# Nanobody variants against an Acidobacteriota Sel1 repeat protein

The target is a Sel1 repeat family protein from Acidobacteriota bacterium.

Target sequence: MLTVRAGEGLDQKRVQAADSESAAAQFNLGVKYATGQGVPQDYVQAHMWFNLAALRSTGEERESAVEARNVVADRMTPIQIAEAQRLAREWDAAHPR

Starting nanobody binder, numbered sequentially along the chain: QVQLVESGGGLVQAGGSLRLSCAASGRTFGINGMGWFRQAPGKEREFVAAINLLDDATYYADSVKGRFTISRDNAKNTVYLQMNSLKPEDTAVYYCAASRRALLPDGSGGSSNYWGQGTQVTVSS

A model of the two together, with the target as the first chain:
């Protein structure tokens, strides 16, 4: 799991802590990491959060999260993808629905 | 439900510039592509430009390449179309579009596009 450093003193920590388990919040985190919006760009984190958003959504929203995950995966090595998948499994196991 | 609001249209002389804006609001979860289409009187709606919100890849119709630039505000669900070197042939209603799929130059971005109300751009000779 990324050590979510208490969003270090910022609104970002509070938002993540409050609703990081929702698919919408997870998708938004994915976008932030994919583009470096407010956090350093990190495709491993982006892939992880898009994967979690897909697990917690259905229909067109799930399809969109899967597409987003695949888009960032095209920019990643197989080792990075495996790491992102492991992080997603660990986070999901630690946050039962 | 996604609401798209365009702004920035107007009347401009040939050779001039305009900048269009499109703000998305509502349930924007999963919107992966945004872009612009236009429709001149008596013609079919045509693709102008699109941006993939996940990696910032951009796409342009041949007729506008080199003159128009699509961009977005990283902090907001807003895209911009900077239109330079405008020609009378660019006169049209410009529609913002958003999709949970990438918008593609041939319009194959999916049947579930959201559309704005359109903003008129008129280029006088």
């Amino acid at each position: 799991m990324l050590t979510v450093r208490a969003g270090e003193g910022l609104d970002q920590k509070r938002v993540q802590a409050a609703d990081s388990e929702s698919a919408a919040a997870q998708f938004n985190l994915g976008v932030k990491y994919a583009t470096g919006q407010g956090v350093p760009q990190d495709y491993v984190q982006a892939h992880m959060w898009f994967n979690l958003a897909a697990l917690r959504s259905t229909g067109e929203e799930r399809e969109s999260a899967v597409e987003a995950r695949n888009v960032v995966a095209d920019r990643m090595t197989p080792i990075q993808i495996a790491e992102a998948q492991r992080l997603a499994r660990e986070w999901d196991a630690a946050h039962p629905r | 439900q996604v609401q798209l609001v365009e702004s920035g249209g107007g009347l401009v002389q040939a050779g001039g510039s305009l900048r269009l804006s499109c703000a998305a609001s509502g349930r924007t979860f999963g919107i992966n592509g945004m872009g612009w289409f236009r429709q001149a009187p008596g013609k079919e709606r045509e693709f102008v430009a699109a941006i993939n919100l996940l990696d910032d890849a951009t796409y342009y119709a041949d007729s506008v390449k080199g003159r128009f630039t699509i961009s977005r505000d990283n902090a907001k669900n807003t895209v911009y179309l900077q239109m330079n070197s405008l020609k009378p042939e660019d006169t049209a209603v410009y529609y913002c579009a958003a999709s949970r799929r990438a918008l593609l130059p041939d319009g194959s971005g999916g049947s579930s596009n959201y559309w704005g109300q359109g903003t008129q751009v008129t280029v006088s000779s």

Every structure and binding outcome here is a computed prediction, and none comes from measurement.

## G30V+D55L+A102I

In the binder's CDR1, the G30 backbone hydrogen-bonds to target S64. Binder D55 (CDR2) grazes target V71 and R75, and binder A102 (CDR3) grazes target E67.

The binder bearing G30V+D55L+A102I is predicted to stick to the target worse than the parent sequence. It has no reliable placement, so its contacts are unknown. Valine may crowd the close backbone approach that glycine allows, though any of the replacements could be responsible.

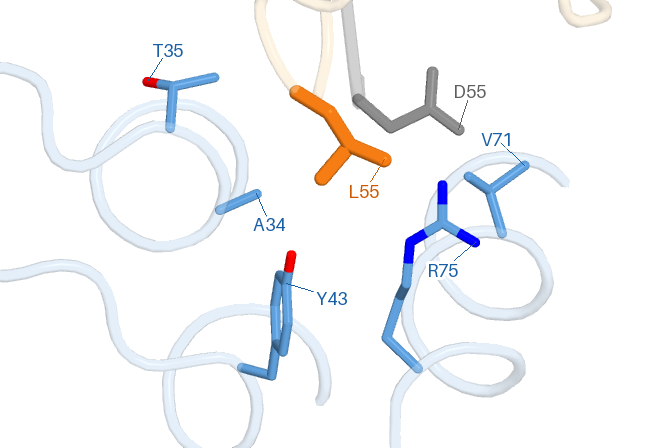
D55L near target V71 and R75, with the old side chain gray, the new one orange and target residues blue. These views use one predicted model apiece and draw its polar contacts as dashes; the description keeps to bonds found in a majority of the models.

## F29K+N32S+R101Y+S112Y

Binder F29 rests against target A23, A24, F27, S57 and E61, and binder N32 hydrogen-bonds to the target S64 backbone. Binder R101 forms a salt bridge with target E63, and binder S112 hydrogen-bonds to target E60.

In this model, F29K+N32S+R101Y+S112Y appears to leave the binder worse at binding. No dependable complex emerges. Losing both an aromatic ring and the charge facing target E63 is a plausible cause.

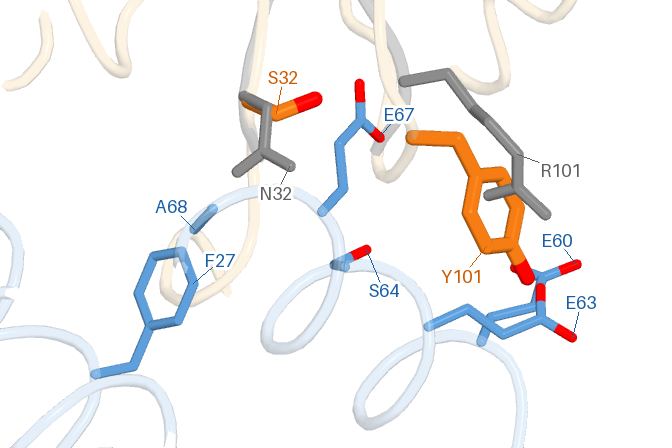
R101Y and N32S laid onto the parent's pose, near target E63, S64 and E67.

## L54I+S99H+S108A

Binder L54, in CDR2, lies against target A68 and V71. Binder S99 and S108, in CDR3, make no lasting target contact.

Against the parent sequence, L54I+S99H+S108A likely wins on predicted binding by a wide margin. Binder I54 keeps the leucine's contacts and adds target F50, while binder R101 now leans on target E67. Binder H99 and A108 remain out of contact. Isoleucine branches closer to the backbone and may fit this hydrophobic patch better, although its effect is not isolated. All three replacements carry forward.

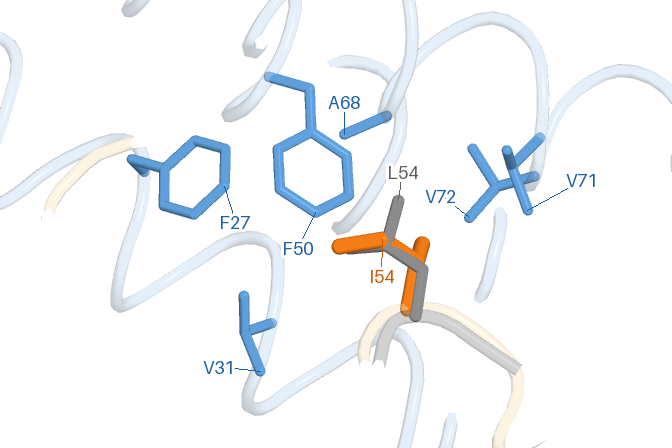
L54I beside target F50, A68 and V71.

## F29L+L53M+D56N

Binder F29 covers the patch around target A23, A24 and F27. In CDR2, binder L53 brushes target V31 and T35, and binder D56 brushes target T35.

F29L+L53M+D56N yields a binder expected to grip the target far less firmly than the parent sequence. Its position on the target is unresolved. Leucine stays hydrophobic but lacks the broad, flat ring, which may matter more than the peripheral CDR2 changes.

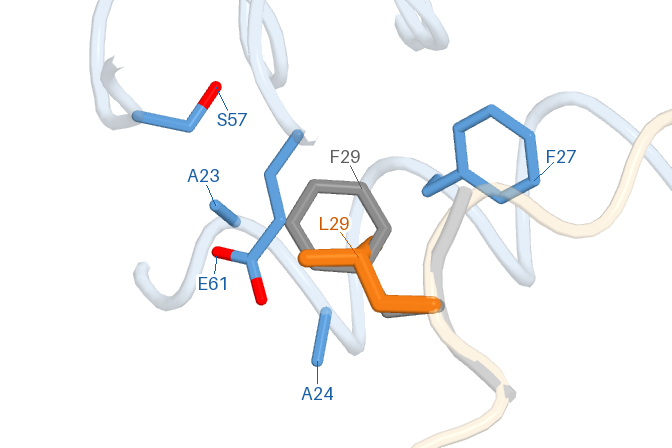
F29L near target A23, A24, F27 and E61.

## N32F+I54P+D55E+S111D

Binder N32 hydrogen-bonds to the target S64 backbone, and binder I54 sits against target F50, A68 and V71. In the current parent, binder D55 rests on target V71 and forms a salt bridge with target R75. Binder S111 has no stable contact.

Carrying N32F+I54P+D55E+S111D, the binder is predicted to be much weaker than the parent sequence. No convincing pose results. Phenylalanine cannot supply asparagine's side-chain hydrogen bond, and proline may distort CDR2.

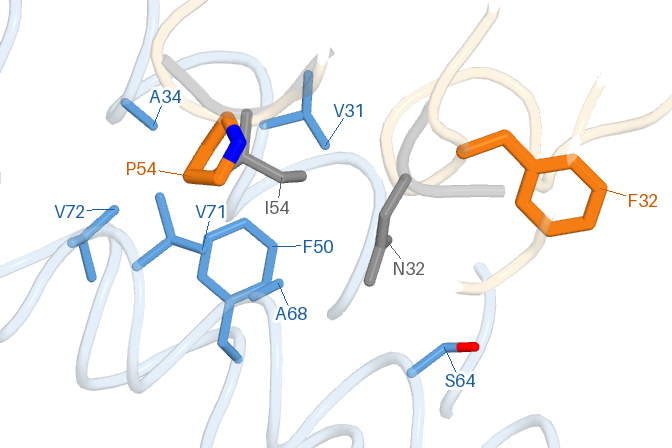
I54P and N32F laid onto the parent's pose, near target F50, S64, A68 and V71.

## F29R+G30N+D55E

Binder F29 contacts the patch around target F27, the binder G30 backbone bonds to target S64, and binder D55 pairs with target R75.

The binder bearing F29R+G30N+D55E is predicted to stick far worse than the parent sequence, with no trustworthy placement. Arginine probably suits the partly nonpolar patch poorly, despite nearby target E61. Glutamate keeps the charge at binder position 55 but is longer, and its separate effect is unknown.

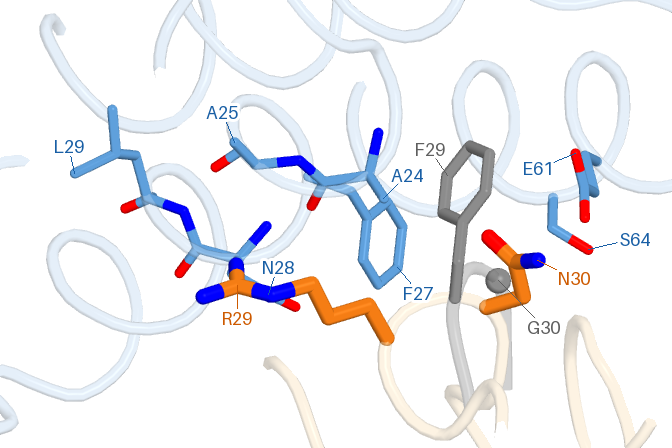
F29R and G30N laid onto the parent's pose, near target A24, F27, E61 and S64.

## I54Y+R100Y+A102N+S112E

Binder I54 occupies the patch at target F50. Binder R100 lies along target E60, forms a salt bridge with it, and bonds through its backbone to target S64. The binder A102 backbone hydrogen-bonds to target E67, and binder S112 now only skims target E60.

In this model, I54Y+R100Y+A102N+S112E appears to leave the binder much worse at binding. The complex is poorly defined. Removing a positive charge and adding a negative one near target E60 is probably unfavorable, and tyrosine may be too bulky at binder position 54.

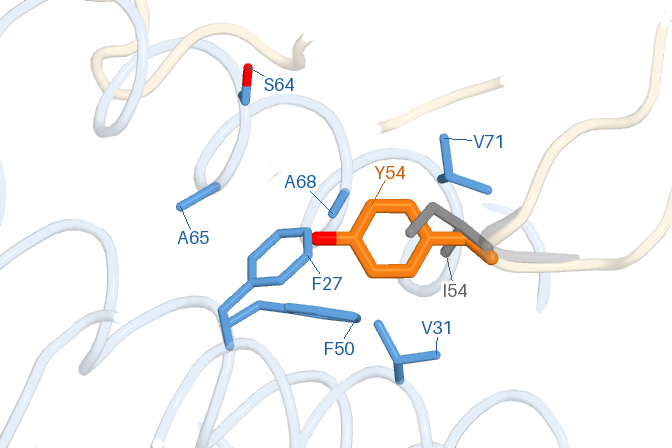
I54Y laid onto the parent's pose, near target F50, A68 and V71.

## F29Y+N32G+I54V+R100H

Binder F29 and I54 meet the patches at target F27 and F50, respectively. Binder N32 bonds to the target S64 backbone, and binder R100 pairs with target E60.

Against the parent sequence, F29Y+N32G+I54V+R100H likely loses heavily on predicted binding. No credible pose is found. The aromatic and aliphatic swaps are conservative, but glycine removes a hydrogen-bonding side chain and histidine is mostly uncharged, so several losses may add up.

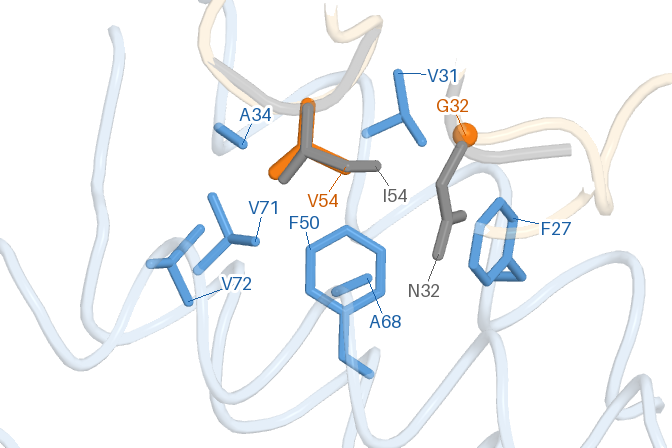
I54V and N32G laid onto the parent's pose, near target F27, F50, A68 and V71.

## G30A+R100K+S111L

Binder G30 and R100 both make backbone hydrogen bonds to target S64, and the arginine also pairs with target E60. Binder S111 makes no persistent contact.

G30A+R100K+S111L yields a binder expected to grip the target much less firmly than the parent sequence. Its placement is uncertain. Even a methyl group may be too much at binder position 30, or lysine may fail to reproduce arginine's flat, multi-point contact.

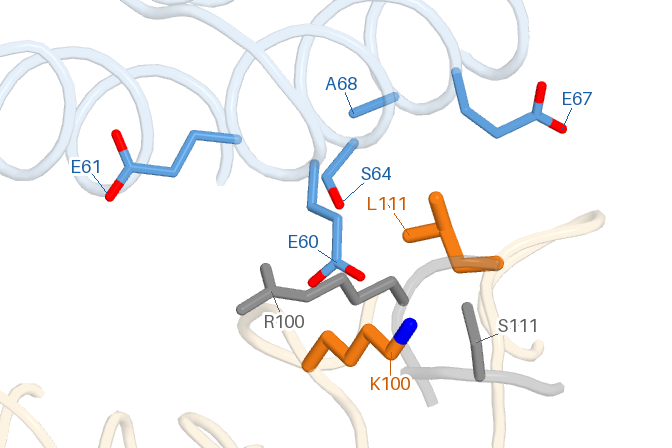
R100K and S111L, with target E60, E61 and S64.

## D55R+D56Y+S111R

Binder D55 touches target V71 and pairs with target R75. Binder D56 just reaches target T35, while binder S111 has no regular partner.

Carrying D55R+D56Y+S111R, the binder is predicted to be far weaker than the parent sequence, and it finds no settled pose. Reversing the charge facing target R75 plausibly turns attraction into repulsion, though the other replacements may contribute.

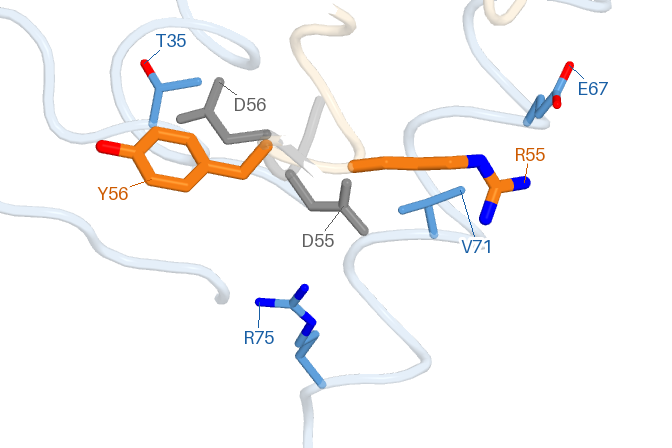
D55R and D56Y, with target T35, V71 and R75.

## T28L+A57S+G109Y+G110S

Binder T28 (CDR1), A57 (CDR2), G109 and G110 (both CDR3) all lack consistent target contacts.

The binder bearing T28L+A57S+G109Y+G110S is predicted to stick better than the parent sequence. Binder L28 grazes target F27, and binder S57 grazes target R75. Binder Y109 and S110 stay out of contact, and binder R101 stops leaning on target E67. These small shifts do not clearly explain the gain, though replacing glycines might stiffen CDR3. All four replacements carry forward.

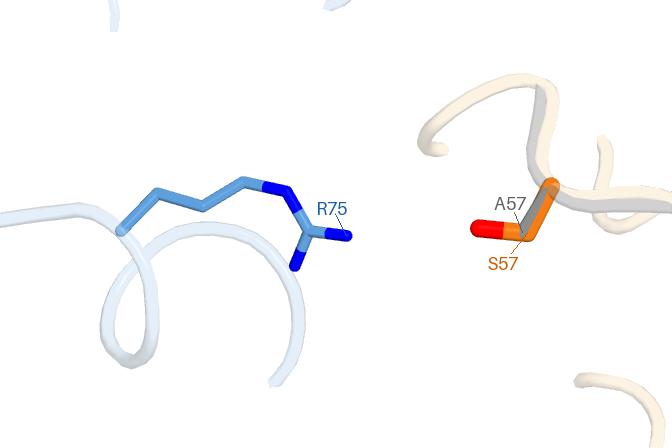
A57S near target R75.

## G30L+I54R+D55W+N113R

The binder G30 backbone bonds to target S64, and binder I54 contacts target F50, A68 and V71. Binder D55 rests on target V71 and R75, pairing with the latter. Binder N113, in CDR3, skims target E60.

In this model, G30L+I54R+D55W+N113R appears to leave the binder far worse at binding than the parent sequence. No reliable complex forms. Likely costs include crowding near target S64, a charge in a hydrophobic patch and the lost salt bridge.

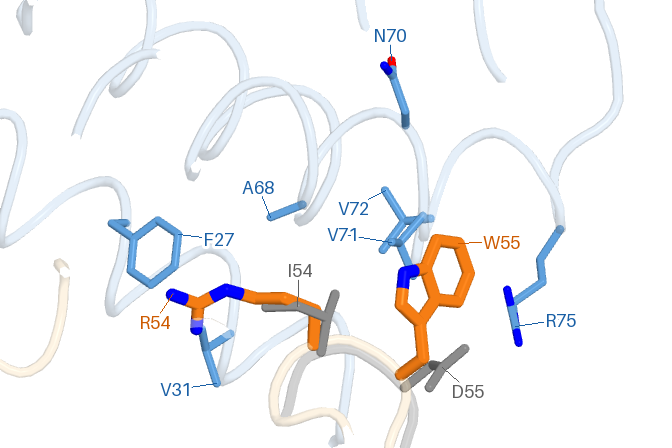
D55W and I54R laid onto the parent's pose, near target A68, V71 and R75.

## G30S+I54K+S57T

Binder G30 bonds to target S64, binder I54 sits in the patch at target F50, and binder S57 lightly touches target R75.

Against the parent sequence, G30S+I54K+S57T likely loses by a wide margin on predicted binding. The pose is undetermined. Burying lysine's charge would be costly, and the result again fits a preference for glycine at binder position 30.

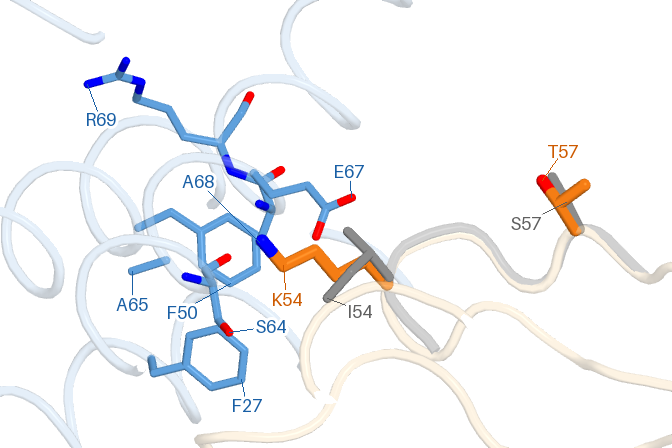
I54K and S57T laid onto the parent's pose, near target F50, A68 and R69.

## N32D+L53Y+I54L+N113L

Binder N32 now hydrogen-bonds to target E67 as well as the target S64 backbone. Binder I54 contacts target F50, A68 and V71. Binder L53 brushes target V31 and T35, and binder N113 brushes target E60.

N32D+L53Y+I54L+N113L yields a binder expected to grip far less firmly than the parent sequence, with no dependable placement. Aspartate lacks asparagine's hydrogen-bond donor and may repel target E67. Leucine at binder position 54 docked in the starting design, so that reversal alone seems unlikely to explain the lost pose.

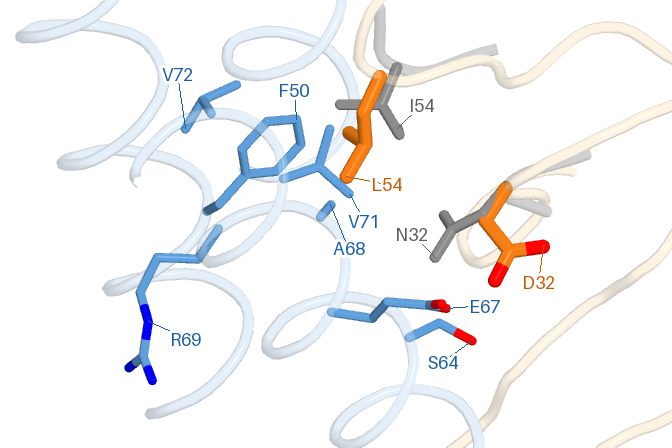
I54L and N32D laid onto the parent's pose, near target F50, S64, E67 and V71.

## R27H+F29Y+G30E

In CDR1, binder R27 forms a salt bridge with target E61. Binder F29 contacts target A23, A24, F27, A53, S57 and E61, and binder G30 bonds to target S64.

Carrying R27H+F29Y+G30E, the binder is predicted to be much weaker than the parent sequence. No clear binding mode emerges. CDR1 becomes more negative beside an acidic target helix, and tyrosine's hydroxyl may not fit where phenylalanine sits.

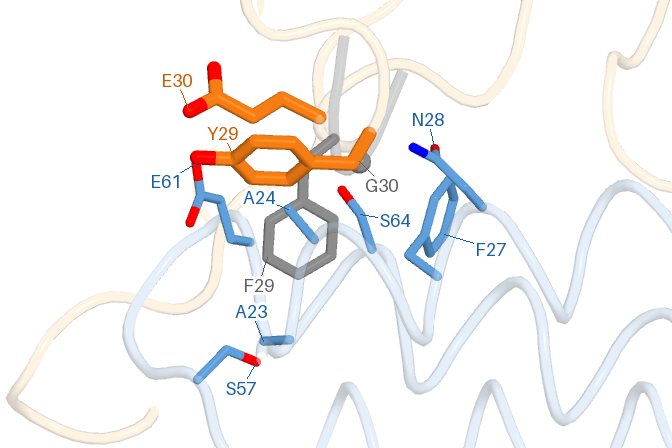
F29Y and G30E laid onto the parent's pose, near target F27, E61 and S64.

## H99S+L103D+S111P+N113V

In CDR3, binder H99, L103 and S111 make no lasting contact, and binder N113 skims target E60.

The binder bearing H99S+L103D+S111P+N113V is predicted to stick better than the parent sequence. Binder D103 grazes target E67, while binder S99, P111 and V113 have no stable partners. Binder S112 regains its hydrogen bond to target E60, perhaps because the neighboring replacements reshape the loop. None can be credited alone, and all four carry forward.

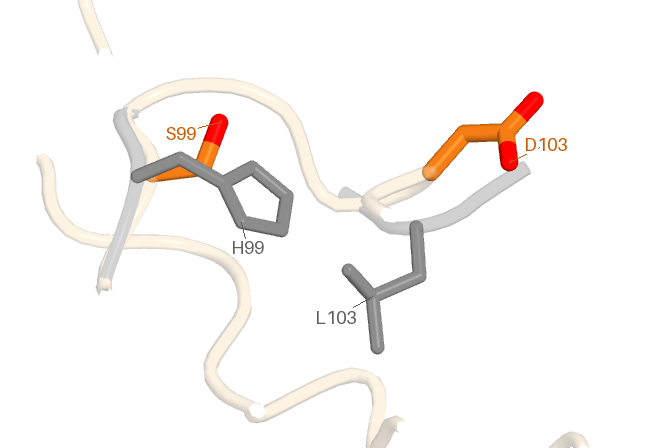
L103D and H99S, with no target residue close enough to be drawn.

## What the predictions favor

The best design is the starting binder with T28L+L54I+A57S+L103D+S108A+G109Y+G110S+S111P+N113V. Its predicted binding is far better than at the start, and its modelled interface is moderately confident.

Final sequence: QVQLVESGGGLVQAGGSLRLSCAASGRLFGINGMGWFRQAPGKEREFVAAINLIDDSTYYADSVKGRFTISRDNAKNTVYLQMNSLKPEDTAVYYCAASRRADLPDGAYSPSVYWGQGTQVTVSS

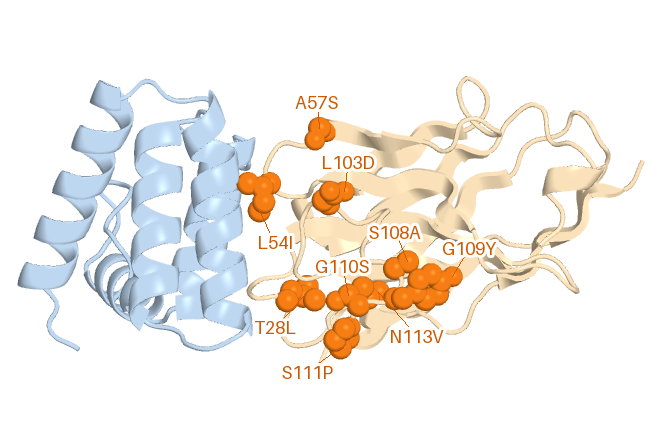
The whole final complex, with the target pale blue, the binder pale orange and side chains that differ from the start as orange spheres.

The predictions favor hydrophobic side chains at two sites: phenylalanine at binder position 29, against target A23, A24, F27 and A53, and isoleucine at binder position 54, against target F50, A68 and V71.

The polar contacts call for complementary charges. Binder R27, R100 and R101 pair with target E61, E60 and E63, respectively, and binder D55 pairs with target R75. Target S64 is a hydrogen-bonding hub for the binder G30 and R100 backbones and the binder N32 side chain. Binder N32 and the binder A102 backbone also bond to target E67, binder S112 bonds to target E60, and binder framework residue N74 rests on target Q37.

Every variant that replaces binder F29, G30, N32, D55 or R100 is predicted to bind worse, even with similar side chains. Because replacements always come in groups, these preferences remain inferences. The predictions favor keeping that core and varying loop positions with little direct contact. They argue against charge or bulk in the hydrophobic patches, any side chain at binder position 30, and like charges facing target E60, E61, E67 or R75.